Student: The target is small ribosomal subunit protein uS8 from Candidatus Berkelbacteria: MTDTLSDLLTRLRNATMASKELVMVKPSRAVTAVLKVLEEEGFVIKTSTTEDHCEVRLNTAQPIIHIKRLSKPGIRRYVKSSAIPRPRTGLGLIVISTPKGVLSGNQARKQKVGGELICEVW

The starting minibinder is: GLNLDEPYSKRELRAVQRRGARIVERIIQKNPRPSRSAVRAIKRLRRRLGNPRLTRRGGEEVIRELEALL

Co-folded model of the target and the binder:
Amino acid sequence: MTDTLSDLLTRLRNATMASKELVMVKPSRAVTAVLKVLEEEGFVIKTSTTEDHCEVRLNTAQPIIHIKRLSKPGIRRYVKSSAIPRPRTGLGLIVISTPKGVLSGNQARKQKVGGELICEVW
Amino acid sequence: GLNLDEPYSKRELRAVQRRGARIVERIIQKNPRPSRSAVRAIKRLRRRLGNPRLTRRGGEEVIRELEALL
């Protein structure tokens, strides 16, 4: 099965390497939720989702330089709120799936919820 | 030659953004825990690269400053 979240992250990385401003991805609840966090954090300007496609407009003022999947099918990484890592570089954010929704690591720590680590972005 | 006070074209801006991104990646590969001042500098320089009106002079300056962090 194609993992739609892994596909999203690959397409975002490839678009950044090619300096594209628009990216097309398959929609899913997970994809949409991650994109909302990236939009709130300034990496994405806007998303437009139809039944078959999700069009993502990237923020050229805050380009994604690094994006890495932290939890994969078969290797799930769950953490308590106190154990949510920060990016080692001091740049960017961690995206985490929690019972309160997909949040940035900072938001999850403030809400004192843990969850499954999704990706690191800077 | 080049008019350094003119903004990059879109194609040129994307190219300098790619160059900057590769340099940032190298900086972090060499020092995975950069100082707070280096992090602030990287963030500032990344913002400058994202400016659609970045001039050729500004882009050369940003690249030089990033390279100084290697």
């Amino acid at each position: 099965m194609t993992d739609t979240l892994s596909d999203l992250l690959t397409r975002l990385r490839n678009a950044t390497m090619a300096s594209k401003e628009l990216v097309m991805v398959k929609p899913s609840r997970a994809v949409t939720a991650v994109l909302k966090v990236l939009e709130e954090e300034g990496f994405v300007i806007k998303t437009s989702t139809t039944e078959d496609h999700c069009e993502v407009r990237l923020n050229t003022a805050q380009p994604i330089i690094h994006i890495k999947r932290l939890s994969k099918p078969g290797i799930r990484r769950y953490v308590k709120s106190s154990a949510i890592p920060r990016p080692r570089t001091g740049l960017g954010l961690i995206v985490i799936s929690t019972p309160k929704g997909v949040l940035s690591g900072n938001q999850a720590r403030k809400q004192k919820v843990g969850g499954e680590l999704i990706c690191e972005v800077w | 030659g080049l008019n350094l006070d003119e903004p990059y074209s879109k194609r040129e801006l994307r190219a300098v953004q790619r160059r900057g991104a590769r340099i940032v990646e190298r900086i972090i590969q060499k020092n995975p825990r950069p100082s707070r001042s280096a992090v602030r500098a990287i963030k500032r320089l990344r913002r400058r690269l994202g400016n659609p009106r970045l001039t050729r002079r500004g882009g050369e300056e940003v690249i030089r400053e990033l390279e100084a962090l290697l």

Tutor: Every structure and outcome here is computed, with effects drawn from comparing predicted interfaces, and none is measured.

Student: The first trial changes the binder by Q17S and A21M in helix 1, P34S in a loop and R46Y in helix 2. The start has no reliable pose, so the old contacts are unknown. What happens to binding?

Tutor: Predicted binding decreases. The placement stays uncertain, so contacts cannot say why.

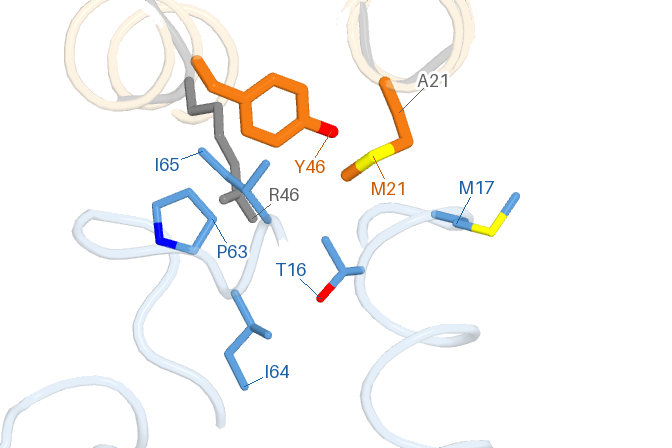
R46Y and A21M near target Met17, Pro63 and Ile65, with old side chains gray, new ones orange and target residues blue. Throughout, dashed lines are the polar contacts of just the one model drawn; only those that persist from model to model count as bonds in the text.

Student: Could V24P in helix 1, with K43R and L49Y in helix 2, weaken the interaction? Again the old contacts are unknown.

Tutor: Yes, it is predicted to weaken, still without a reliable pose. Proline may disrupt helix 1, but it isn't tested alone.

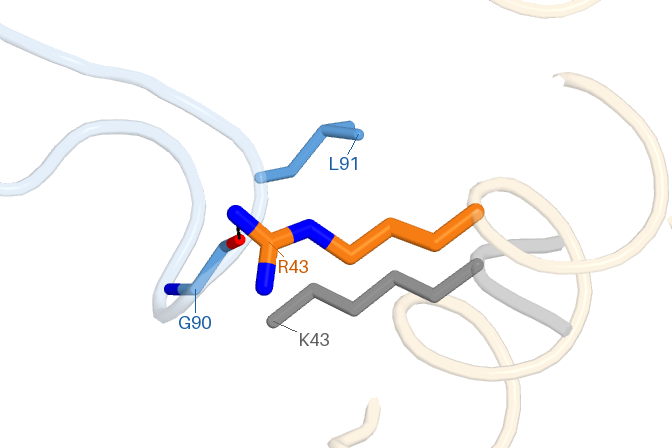
K43R near target Gly90 and Leu91.

Student: What would you expect from R18L alone, in helix 1 of that same unplaced binder?

Tutor: Stronger predicted binding, making this the best design so far. A pose emerges with Leu18 against target Met17, so nonpolar contact may help settle this version.

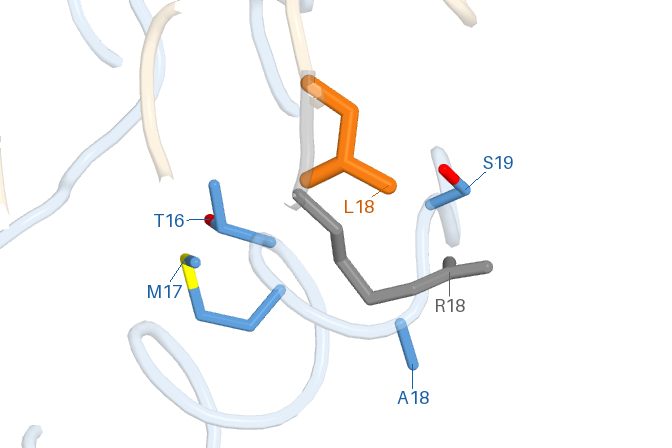
R18L near target Met17 and Ser19.

Student: Classify the effect of Q17N, L18N, R22P and G50A. Besides Leu18's contact, Arg22 hydrogen-bonds to target Met17's backbone, Gln17 grazes target Thr60 and Ala61, and Gly50 grazes that alanine too.

Tutor: Greatly decreased, by prediction, with no dependable pose. Proline cannot replace Arg22's hydrogen bond and may bend the helix, though any of the four could contribute.

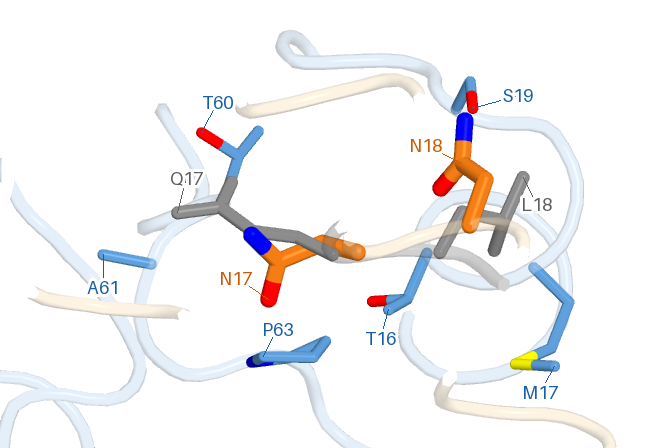
Q17N and L18N near target Met17, Thr60 and Ala61.

Student: Do R14E, V24G, R33S and V39I reduce binding? Arg14 bonds to target Ser19's backbone and forms a salt bridge with target Glu21. Val24 rests on target Ile65, Val39 on target Gly90, and Arg33 lies near target Arg88.

Tutor: Yes, predicted binding falls sharply and the pose becomes uncertain. Plausibly Glu14 repels target Glu21 and Gly24 gives up packing, but the effects aren't separated.

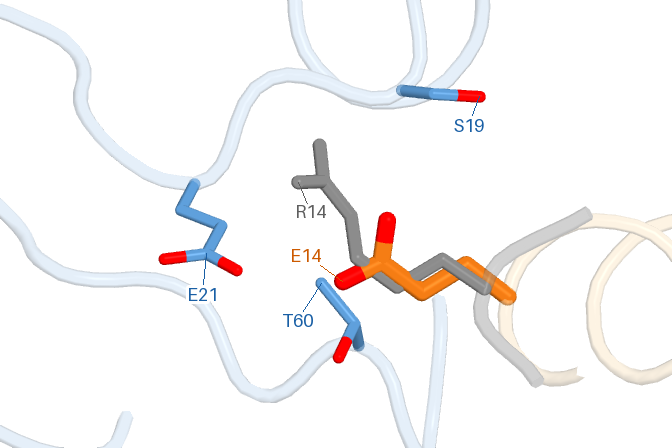
R14E near target Ser19, Glu21 and Thr60.

Student: After E25D, P32A and R46E, is binding more or less avid? Glu25 pairs with target Arg13, Arg46 hydrogen-bonds to target Pro63's backbone, and both touch target Ile65. Pro32 brushes target Arg88 and Thr89.

Tutor: Far less avid in the model, with no clear placement. Glutamate cannot donate that hydrogen bond and aspartate has less reach; either might matter.

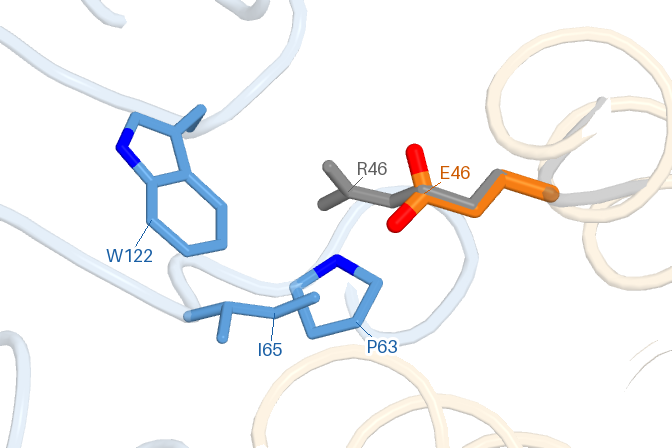
R46E near target Pro63, Ile65 and Trp122.

Student: Suppose we introduce L18R, I23V, N31G and R46Q. Leu18 contacts target Met17 and Arg46 target Pro63 and Ile65, while Ile23 and Asn31 have no steady partner. What happens?

Tutor: Predicted binding stays about level, so these are not kept. Gln46 lies against target Gln62, Arg18 just reaches target Ser19, and Gln17 gains a hydrogen bond to target Thr60. Glu25's salt bridge goes, so gains and losses may cancel.

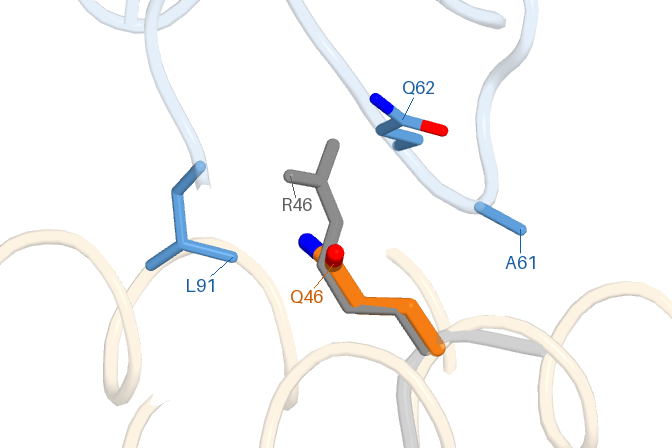
R46Q near target Ala61, Gln62 and Leu91.

Student: Could L18M, P32I and R33Q weaken the interaction? Leu18 still meets target Met17, and loop residues Pro32 and Arg33 sit by target Arg88.

Tutor: Yes, the prediction weakens and the pose is unclear. Removing a positive charge near target Arg88 sounds helpful, but doesn't rescue this combination.

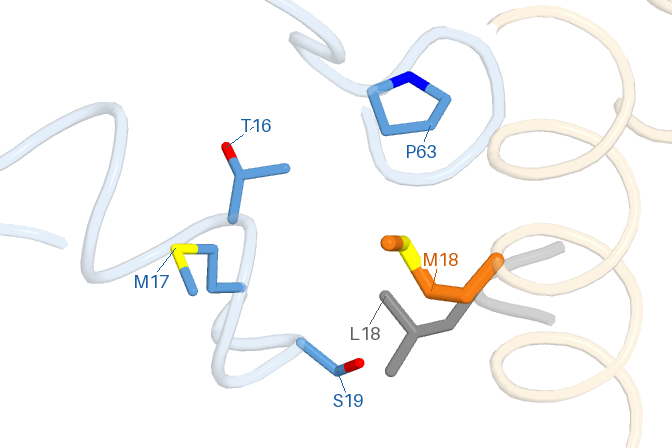
L18M near target Met17, Ser19 and Pro63.

Student: What would you expect from R46Q alone, replacing the arginine that contacts target Pro63 and Ile65?

Tutor: Stronger predicted binding, and it is carried forward. Gln46 packs against target Gln62, Gln17 against target Thr60 and Ala61, and Leu18 against that threonine. Glu25's salt bridge goes, as does Arg33's proximity to target Arg88. The shorter, neutral side chain may let the binder seat better along this loop.

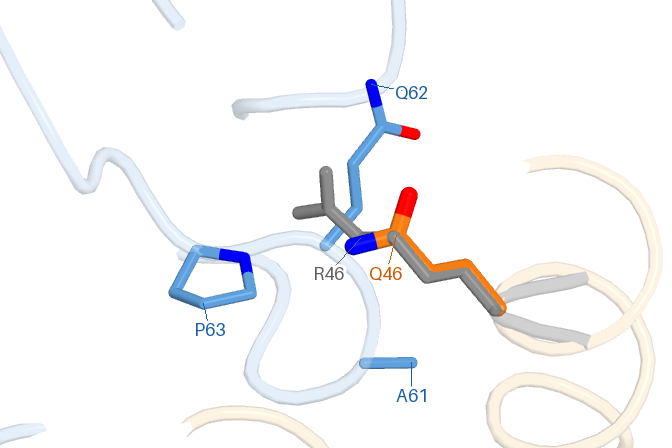
R46Q near target Ala61, Gln62 and Pro63.

Student: Classify A15R, at a helix 1 position without steady target contact.

Tutor: Decreased, in the prediction. Arg15 finds no partner either. Leu18 leaves target Thr60 while Gln17 hydrogen-bonds to it, which doesn't clearly explain the decline.

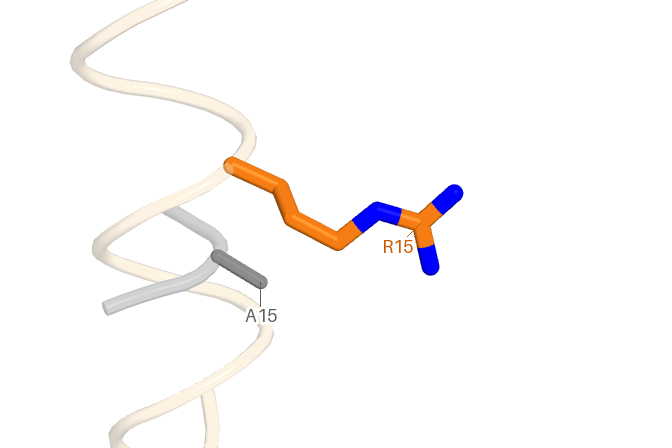
A15R, with no target residue close enough to draw.

Student: Does R14Q reduce binding? Arg14 holds target Ser19's backbone and Glu21.

Tutor: Yes, modelled binding drops. Gln14 hydrogen-bonds to target Glu21, but the salt bridge and backbone bond vanish, and packing shifts elsewhere. This suggests the positive charge matters here.

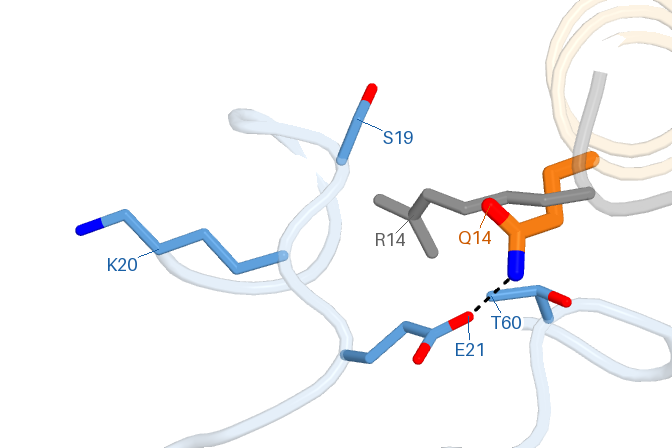
R14Q near target Ser19, Glu21 and Thr60.

Student: After K10R, L18R and P52K, is binding more or less avid? Leu18 now rests on target Thr60; Lys10 and Pro52 make no steady contact.

Tutor: More avid, by prediction, and all three stay. Arg18 forms a salt bridge with target Glu21, while Arg10 and Lys52 lack steady partners. Arg14 trades target Ser19 for Thr60. The added charge pairing may help, though it isn't isolated. The unplaced start also had Arg18, so its value seems to depend on context.

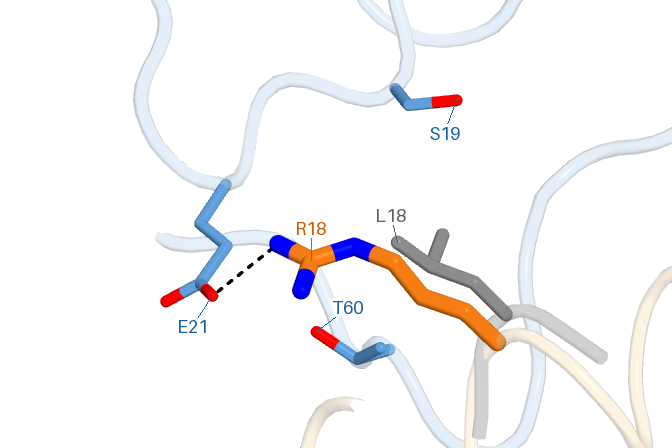
L18R near target Ser19, Glu21 and Thr60.

Student: Suppose we introduce A68R in helix 3, where alanine has no steady target contact. What happens?

Tutor: Predicted binding decreases steeply, and no reliable pose remains. Contacts don't explain it; perhaps the bulky, charged side chain disturbs the binder's own fold.

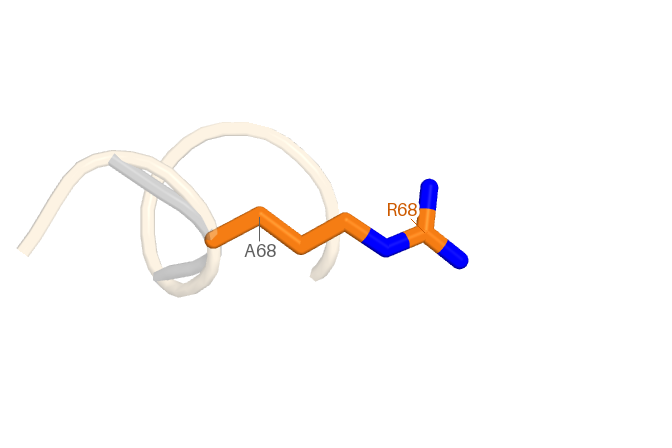
A68R, with no target residue close enough to draw.

Student: Could R14E, R18N, Q46D and L49N weaken the interaction? Both arginines pair with target Glu21, though Arg14 also nears target Arg57. Gln46 meets target Gln62, and Leu49 grazes target Ala61.

Tutor: Yes, severely in the model, leaving the placement uncertain. Removing both salt bridges and setting an acid beside target Glu21 is a likely cause, but the helix 2 changes may contribute.

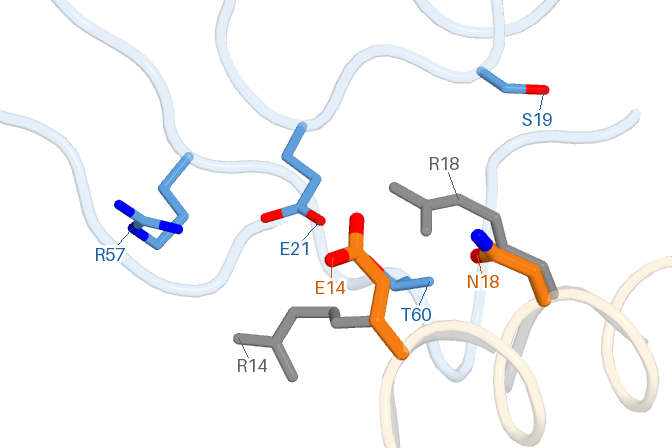
R14E and R18N near target Glu21, Arg57 and Thr60.

Student: What would you expect from I28T? Ile28, in helix 1, sits against target Leu91 and Trp122.

Tutor: Much weaker predicted binding, without a dependable pose. Threonine is smaller and more polar, so it probably covers this hydrophobic patch poorly.

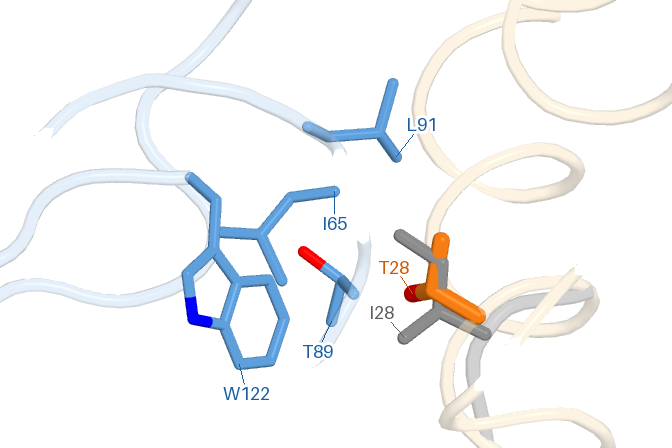
I28T near target Ile65, Leu91 and Trp122.

Student: Classify G20A, I23A, E25R and P34L. Gly20 and Ile23 have no steady partners, Glu25 touches target Ile65, and Pro34 touches target Thr89.

Tutor: Increased, by prediction, giving the best design so far. Leu34 packs against target Leu91 and forms a backbone-to-backbone hydrogen bond with target Thr89. Arg25 keeps the contact with target Ile65, Val24 joins it, and neither new alanine has a steady partner. Leucine offers a backbone NH that proline lacks, and Ala20 may steady the helix, but the four share the credit.

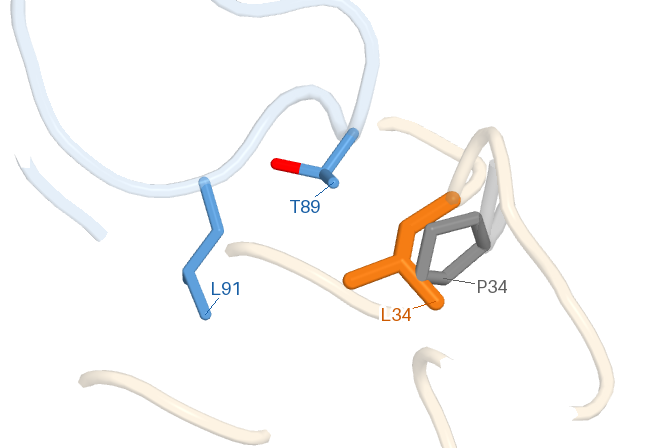
P34L near target Thr89 and Leu91.

Student: Does Q46I reduce binding? Gln46 still lies against target Gln62.

Tutor: Yes, predicted binding falls a long way and the pose becomes unreliable. Branched, nonpolar isoleucine probably fits this polar neighbor less well than a flexible amide.

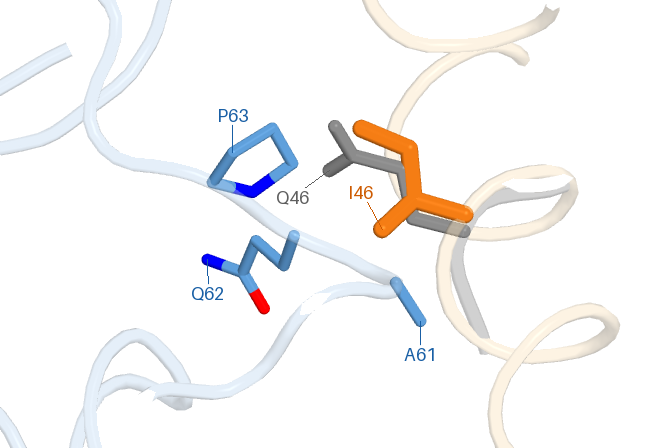
Q46I near target Ala61, Gln62 and Pro63.

Student: After A15R on the present design, is binding more or less avid? Ala15 still has no steady partner.

Tutor: Apparently neither; the prediction is about unchanged, and Ala15 stays. Arg15 again makes no steady contact, so its earlier cost seems to depend on the surrounding sequence.

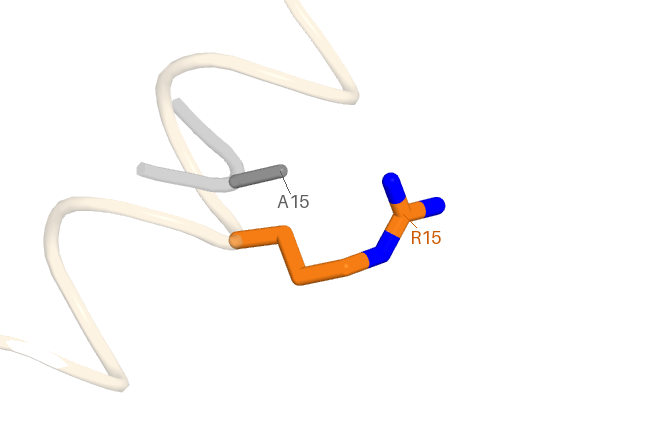
A15R, with no target residue close enough to draw.

Student: Suppose we introduce R10E, R25A, Q46R and V62I. Arg10 now pairs with target Glu21, Arg25 rests on target Ile65 and Gln46 on target Gln62, while Val62 in helix 3 has no steady contact. What happens?

Tutor: Predicted binding decreases. Glu10 loses the salt bridge and Ala25 only skims target Ile65. Arg46 still meets target Gln62, Ile62 has no partner, and Lys43 gains contact with target Leu91. The lost charge pair and thinner packing may both count.

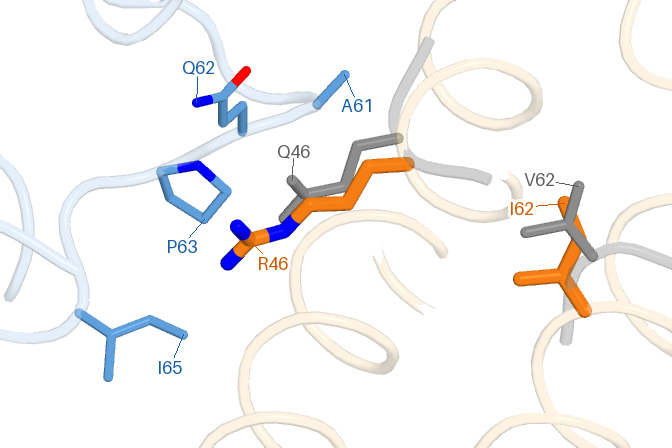
Q46R and V62I, with target Gln62, Pro63 and Ile65.

Student: Which design is best overall?

Tutor: The one carrying K10R, G20A, I23A, E25R, P34L, R46Q and P52K, with position 18 back at arginine. It has a confidently modelled interface and far better predicted binding than the start: GLNLDEPYSRRELRAVQRRAARAVRRIIQKNPRLSRSAVRAIKRLQRRLGNKRLTRRGGEEVIRELEALL

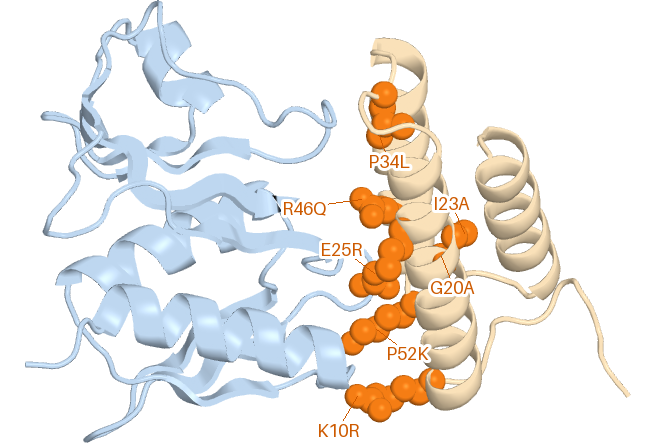
The final complex, with the target pale blue, the binder pale orange and side chains that differ from the start as orange spheres.

Student: What does this target want from a binder?

Tutor: The predictions favor positive charge facing target Glu21, supplied by Arg10 and Arg14, the latter also bonding to target Ser19's backbone. They favor nonpolar cover for target Leu91 from Ile28, Leu34, Val39 and Ile42, with Ile28 also meeting target Trp122 and Leu34's backbone bonding to target Thr89. Val24 and Arg25's long side chain cover target Ile65.

Along the target's Thr60 to Gln62 loop, they favor neutral amides at binder positions 17 and 46, beside Leu49. Single changes give the firmest support for Arg14, Ile28 and Gln46.

They argue against losing the charge at 14, threonine at 28, isoleucine or arginine at 46, and arginine at 68, even though that position makes no steady contact. Acids facing target Glu21 and prolines within helix 1 also look unfavorable, though those appear only alongside other changes.